Side-chain variants of a minibinder against Arabidopsis AGL24

Target, the MADS-box protein AGL24 of Arabidopsis thaliana: MAREKIRIKKIDNITARQVTFSKRRRGIFKKADELSVLCDADVALIIFSATGKLFEFSSSRMRDILGRYSLHASNINKLMDPPSTHLRLENCNLSRLSKEVEDKTKQLRKLRGEDLDGLNLEELQRLEKLLESGLSRVSEKKGECVMSQIFSLEKRGSELVDENKRLRDKLETLERAKLTTLKEALETESVTTNVSSYDSGTPLEDDSDTSLKLGLPSWE

Starting minibinder, 86 residues: SEEDVDVSVVVLGVPVTITQDDDGITLTYDGVTRFVEFPDDGEFFEAMLEFEGEILKKFDEPMLEEAIFYSDDPDDNFYVRIIIIR

A model of the two together, with the target as the first chain:
């Protein structure tokens, strides 16, 4: 009647398997067609690949093959007429995925230090080493993140210090330029006042008196 | 966590042994052995179909055979269903 399920070990190189599977897909379908002819049998292949693609082959109409398959299943279970083969395939996938979710959930609980009662000493030691390795890696990554943040802040601080210096230098230059312009304006105004007060030929001594009247403080 | 897998499937009352090691997969039925060197998914299923053909040539009766192959690694899922009706 129906054959037992067979489990196959995973092939480690996923990229190579995907490429080879695509090339081999035509070969599988060709072999199925040859089998159908040589043995006078209806053959259907339903393949769900690692990339999530569905491929189908049938030597005759898939509906006819699945119809005959459903009748055989109905003979085993006469109280139930399956509504479609599509529904049965979907239920099989849901059962498999539900089992995988349950298994992964149990694994996650053990990684959290829960449900350890069924583990022997060797299994406990392996779990301990796994957790220690994981903690070491997380600590290393955390340190890297902190150092990256420190580097960014130091760079920002250095940039701000440089910009502050540039702005201070610019202000100092502008202040010197303003003082020079003001100093030139004051000297021109003083000279103009003196020239306006005297005819050409007036001695420079009048400038001396004016300078004394301005009373410049002794410089320190 | 055993990497080598021995699987036994019964075909018309005779066991088919499937053994996988580091070098490939060995199929054995009624003293007939076929080795597929380090197969990919497609190469394994081609060998299985060819081997099934050899068995079917020995028997001429109405039959329905179904085989389901799947990965138990959710990160590398594949699922193959083979239905043979004579």
């Amino acid at each position: 009647m129906a054959r037992e399920k067979i489990r196959i070990k995973k092939i480690d190189n996923i990229t190579a398997r995907q490429v080879t599977f695509s090339k081999r897909r035509r070969g599988i379908f060709k072999k199925a067609d040859e089998l159908s002819v040589l043995c006078d049998a209806d053959v259907a292949l339903i393949i769900f690949s690692a990339t999530g693609k569905l491929f189908e082959f049938s030597s005759s109409r898939m509906r006819d093959i699945l119809g005959r398959y459903s009748l055989h299943a109905s003979n085993i279970n006469k109280l139930m007429d399956p509504p479609s083969t599509h529904l049965r395939l979907e239920n099989c996938n849901l059962s498999r995925l539900s089992k995988e979710v349950e298994d992964k959930t149990k694994q996650l609980r053990k990684l959290r230090g829960e449900d350890l009662d069924g583990l022997n000493l060797e299994e406990l030691q392996r779990l301990e080493k796994l957790l220690e390795s994981g903690l070491s890696r997380v600590s290393e990554k955390k340190g890297e993140c902190v150092m990256s943040q420190i580097f960014s802040l130091e760079k920002r601080g250095s940039e701000l210090v440089d910009e502050n210096k540039r702005l201070r230098d610019k202000l100092e230059t502008l202040e010197r330029a303003k003082l020079t312009t003001l100093k030139e304006a004051l000297e021109t105004e003083s000279v103009t006042t003196n020239v306006s007060s005297y005819d050409s030929g007036t001695p420079l001594e009048d400038d001396s008196d004016t300078s004394l009247k301005l009373g410049l403080p002794s410089w320190e | 966590s055993e990497e080598d897998v021995d699987v036994s499937v019964v075909v018309l009352g005779v066991p088919v042994t499937i053994t996988q090691d580091d070098d490939g997969i060995t199929l054995t039925y009624d003293g007939v052995t076929r080795f597929v060197e380090f197969p990919d998914d497609g190469e394994f299923f081609e060998a299985m179909l060819e081997f099934e053909g050899e068995i079917l040539k020995k028997f001429d009766e109405p039959m329905l055979e179904e085989a389901i192959f799947y990965s138990d690694d959710p990160d590398d899922n594949f699922y193959v269903r083979i239905i043979i009706i004579r």

The binder's last strand, from Y79 to I85, pairs with the target strand running from D42 to F48. The binder helix lies against target I28, K31, A32 and C39, while acidic binder loops meet target R7, K10, R17 and R24. Target Y69 and the target's N-terminal segment complete the site. All structures and binding effects described here are computed, and none is measured.

The first candidate carries G42S, in the binder helix, where glycine just grazes target F21, R24 and I28. Predicted affinity is lower, and the starting design remains the current lead. No reliable pose emerges, so a lack of room for the side chain is only a conjecture.

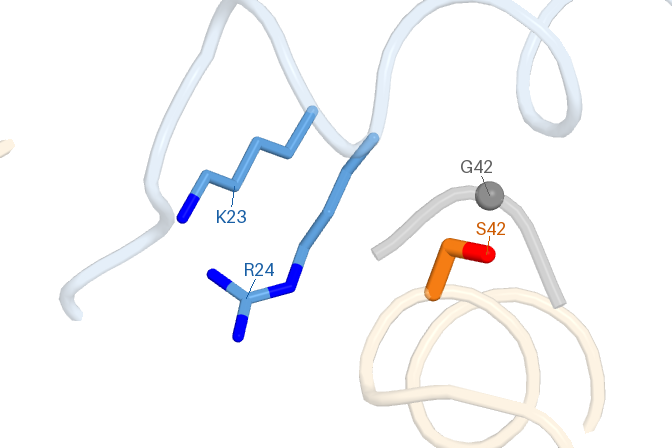
G42S near target K23 and R24, with the old residue gray, the new one orange and target residues blue. In every panel, a dashed line is a polar contact in that particular model; the text goes by what most predictions agree on, which may be fewer bonds.

V5K and S8R alter the first strand, where V5 has no stable target contact and S8 brushes target E4. Predicted affinity is about the same, and neither swap is kept. In a shifted pose, K5 remains free and R8 only skims target R17, Q18, V19 and A50. New salt bridges from binder E3 may offset packing lost elsewhere.

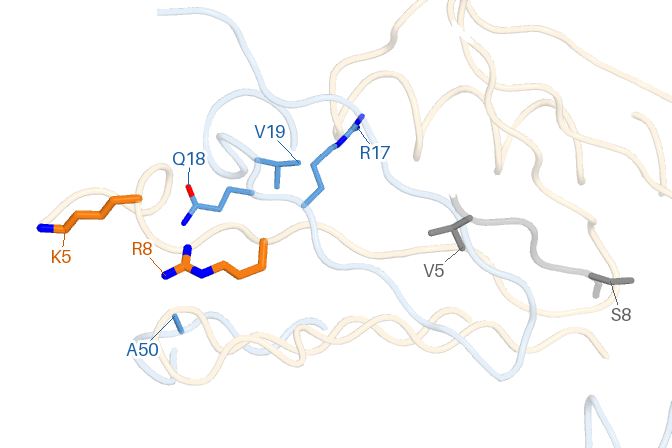
S8R and V5K with target R17, Q18, V19 and A50.

The next candidate combines D4E, D41A, F45I and F69M. Binder D4 has no regular partner, helix residue D41 contacts target F21, helix residue F45 meets target I8 and I28, and fifth-strand F69 covers target I6 and I8. It is predicted to bind better and becomes the current lead. The pose moves, placing I45 against target F21, I28 and I47 and leaving M69 on target I8, while binder E4 and A41 are free. Branched isoleucine may fit this hydrophobic patch more closely, although no swap is isolated.

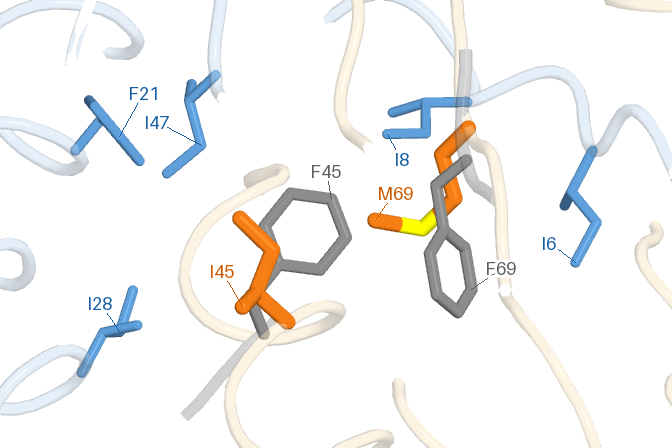
F45I and F69M with target I6, I8, F21, I28 and I47.

V10T, in the first strand, and F38N, in a loop, replace residues without lasting target contacts. Predicted affinity is much higher, and both are carried forward. T10 now rests on target M1, and N38 lightly touches target K9. In the shifted pose, binder E3 and V5 form backbone hydrogen bonds with target K10 and I8. This added strand pairing plausibly explains the gain, though which swap promotes it is unclear.

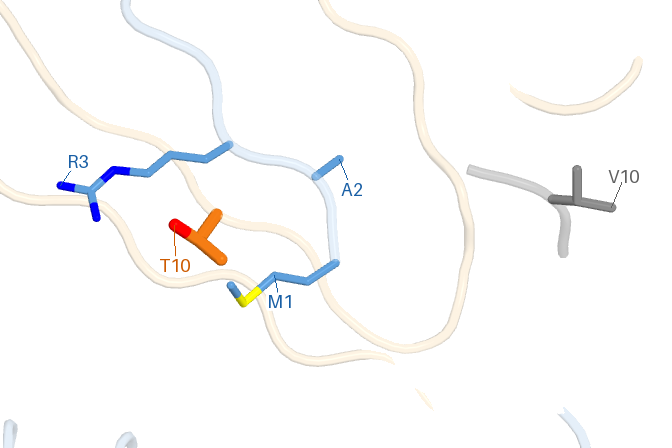
V10T with target M1, A2 and R3.

L12I, I18N, N38K and I83Y come together. Binder loop residue L12 contacts target M1, second-strand I18 contacts target E4, N38 grazes target K9, and last-strand I83 pairs with target A44 and lies against Y69. The set is expected to reduce affinity sharply and is dropped. I12 reaches target H72 and I76, K38 engages target K9, and Y83 adds target L66 and E102, while N18 hardly reaches target I6. The first strand's bonds to target K10 and I8 are lost, however, which may outweigh the added contacts.

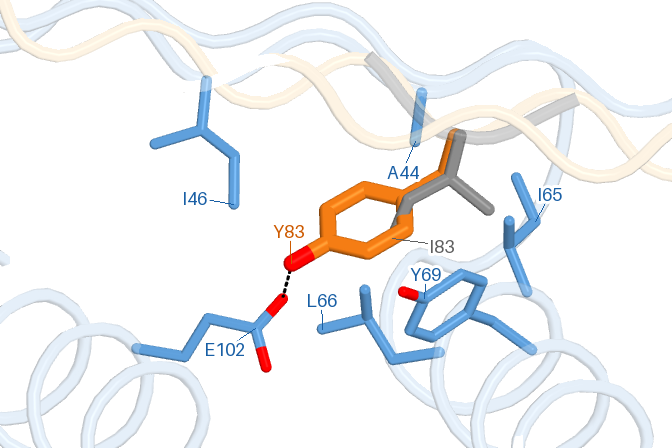
I83Y with target A44, I46, I65, L66, Y69 and E102.

F78L changes a loop residue that sits against target I8 and S49. The current lead stays, as predicted affinity is essentially unchanged. L78 moves onto target F21, and binder E2 gains hydrogen bonds to target S49 and T51, perhaps compensating for lost first-strand pairing.

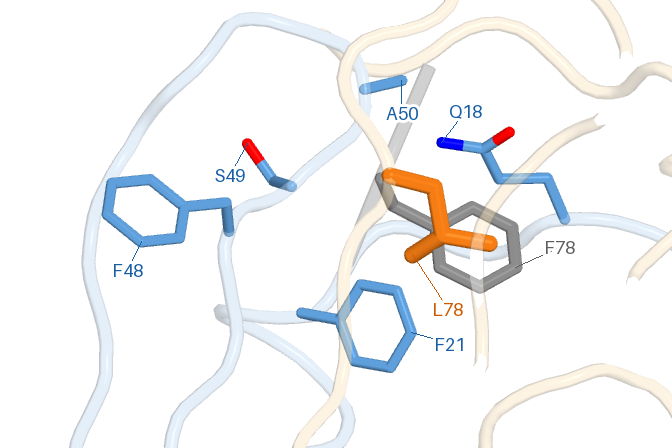
F78L with target Q18, F21, F48, S49 and A50.

D6T and V9Y, in the first strand, accompany I82Y in the last. D6 skims target I6 and R7, V9 pairs with target E4 and contacts I6, and I82 rests on target L45. This candidate is predicted to bind worse and is set aside. T6 is free, Y82 keeps target L45, and Y9 meets target A2 and E4 without the backbone bond. The bulky rings may displace the first strand, which also loses its bonds to target K10 and I8.

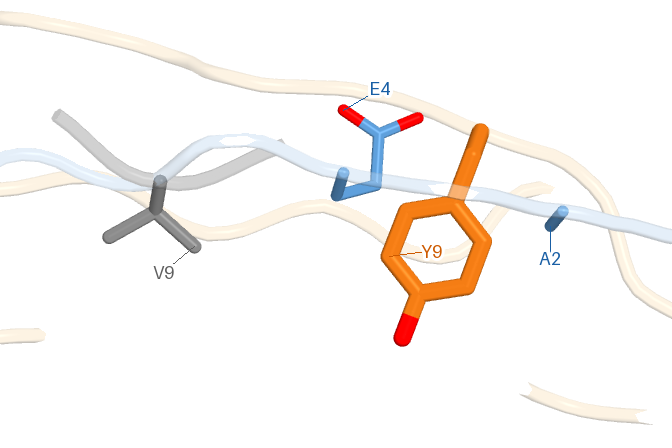
V9Y with target A2 and E4.

T10D and I68D put acids where T10 contacts target M1 and fifth-strand I68 brushes target R96. Predicted affinity is far lower, so neither is retained. The pose changes, with D10 close to target T85 and D68 on target L89. Disrupted first-strand pairing and repulsion between binder E4 and target D12 are possible causes.

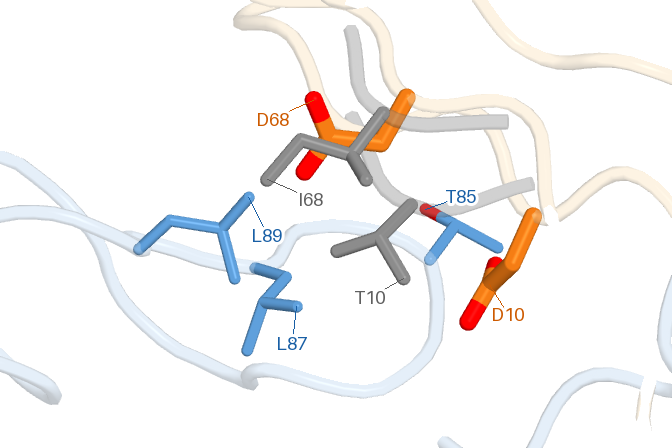
T10D and I68D with target T85, L87 and L89.

Another candidate carries L12N, E65G and N77G. L12 lies on target M1, fifth-strand E65 has no consistent partner, and loop residue N77 makes a backbone bond to target A50. These swaps are expected to enhance affinity and pass into the current lead. N12 grazes target I76, G65 is free and G77 keeps the bond, which explains little. The gain may instead come from a changed first-strand register, with binder S1 bonding to target K10 and D12, and binder E3 pairing with target I8.

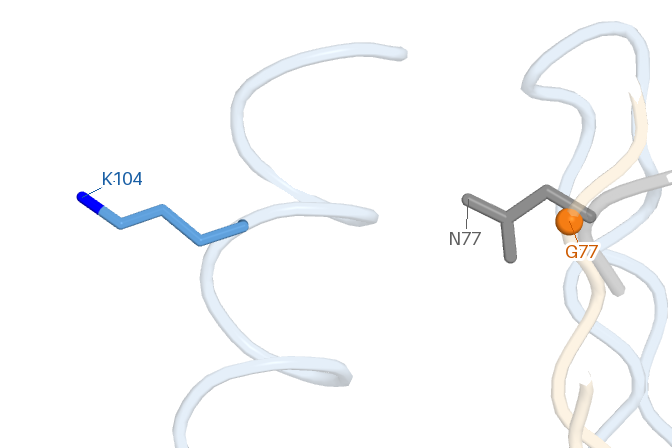
N77G, with target K104 also drawn.

E3D, G42D, E46F and L64K follow. Binder E3 pairs with target I8 and contacts I8 and K10. In the helix, G42 skims target R24 and I28, and E46 meets target I28 and K31. Fifth-strand L64 covers target Y69, H72 and I76. Predicted affinity is lower, and the current lead stands. D3 and D42 form salt bridges with target K10 and R25, and F46 keeps the old partners, but K64 retains only target Y69. Lost hydrophobic packing may contribute, as may crowding at binder position 42, consistent with G42S.

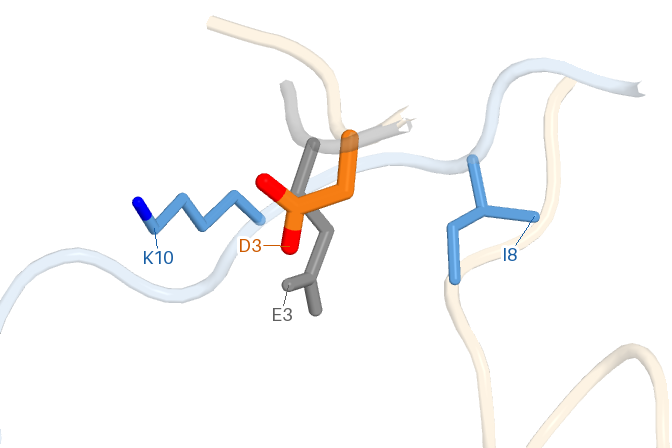
E3D with target I8 and K10.

E3I and E46Q revisit two of those positions, joined by D73N in a loop that brushes target K10. The candidate is predicted to bind about equally well and is not adopted. I3 preserves the backbone bond and packing, Q46 only grazes target I28, and N73 is free. Binder position 3 seems to depend more on its backbone than its charge.

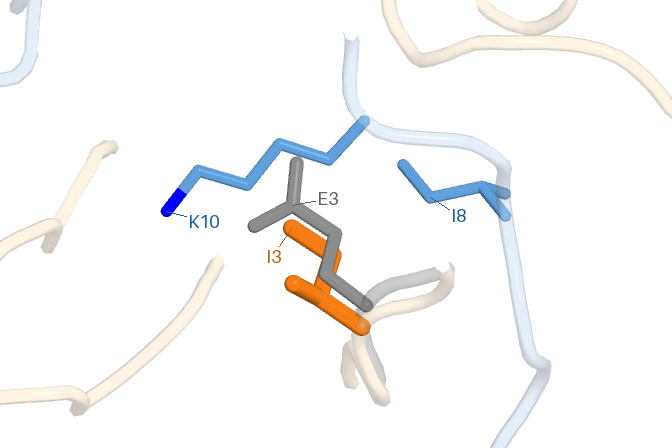
E3I with target I8 and K10.

K57R alters a helix residue lying against target C39. Predicted affinity hardly moves, so lysine stays. R57 contacts neighbouring target L38 instead, apparently an even trade between two long, basic side chains.

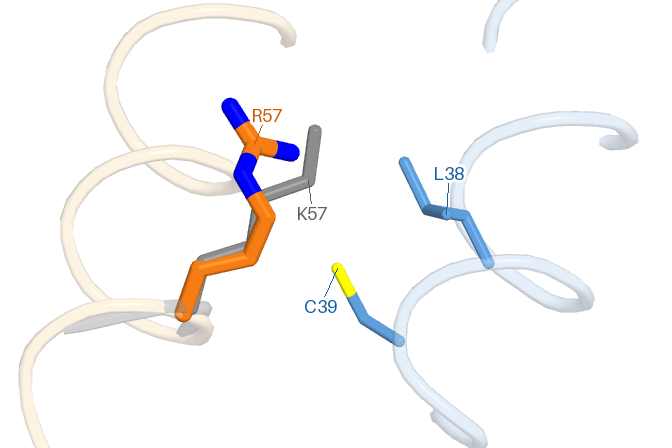
K57R with target L38 and C39.

N12I, I25F, E50Q and I68W form the next set. N12 skims target I76, third-strand I25 contacts target I6, helix residue E50 forms a salt bridge with target K31, and I68 has no stable partner. It is predicted to bind much worse and is discarded. I12 is free, F25 stays on target I6, Q50 loses the salt bridge, and W68 reaches target E90 through L94. Binder S1 also loses its bonds to target K10 and D12. These polar losses may matter more than the surface that tryptophan adds.

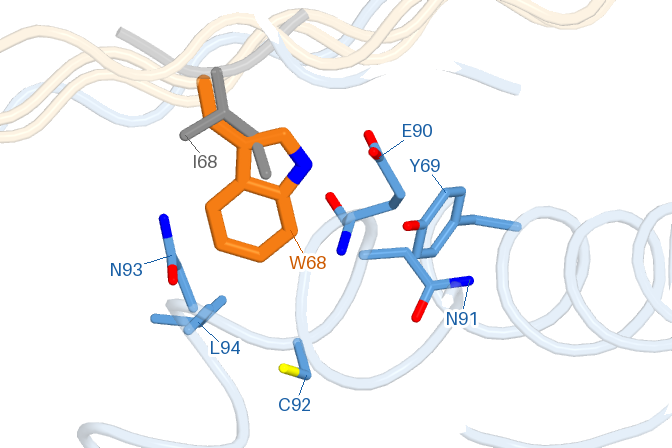
I68W with target Y69 and E90 through L94.

G77N restores asparagine where glycine makes a backbone bond to target A50. Predicted affinity is slightly higher, and the swap is kept. N77 only brushes target F48, S49 and A50, but binder D75 and D76 gain contacts with target R17. Asparagine may steady the loop, suggesting that N77G did not drive its earlier group's gain.

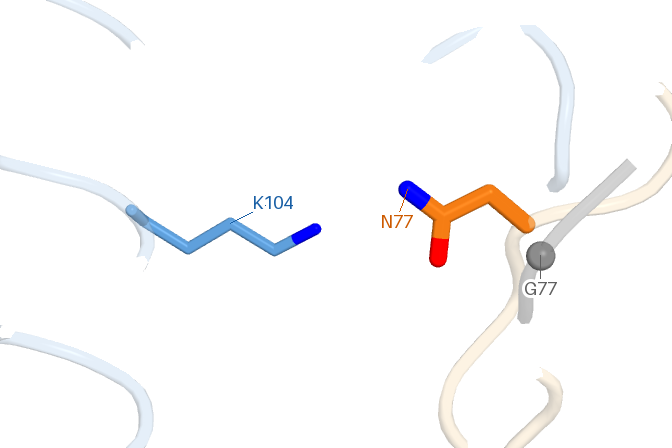
G77N, shown with target K104.

This last candidate is the best overall, with predicted affinity far higher than at the start and a confidently modelled interface. It carries D4E, V10T, L12N, F38N, D41A, F45I, E65G and F69M.

Final minibinder: SEEEVDVSVTVNGVPVTITQDDDGITLTYDGVTRFVENPDAGEFIEAMLEFEGEILKKFDEPMLGEAIMYSDDPDDNFYVRIIIIR

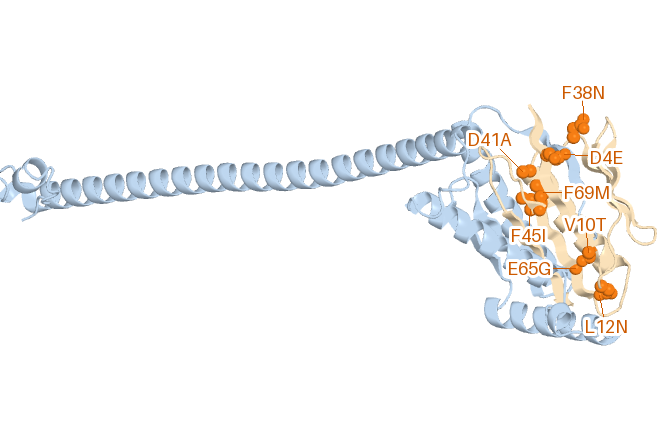
The final complex, with the target pale blue, the binder pale orange and side chains that differ from the start as orange spheres.

The predictions favor a binder that pairs with two target strands, using binder positions 1 to 7 along target K10 to E4 and positions 79 to 85 along target F48 to D42. Aliphatic binder residues supply much of the packing, with I45 on target I28, L49 on target A32 and L35, I82 on target L45, and L64 and I83 on target Y69. Acidic binder residues complement the basic surface, with D40 and E43 at target R24, E46 and E50 at target K31, and D76 at target R17.

Binder positions 3, 57 and 78 tolerate some change, whereas glycine is favored at 42. The predictions disfavor sets that put tyrosine into the pairing strands, aspartate or tryptophan at 68, or lysine at 64, although none of these swaps is tested alone. Extra side-chain contacts appear to be worth little when they cost backbone pairing.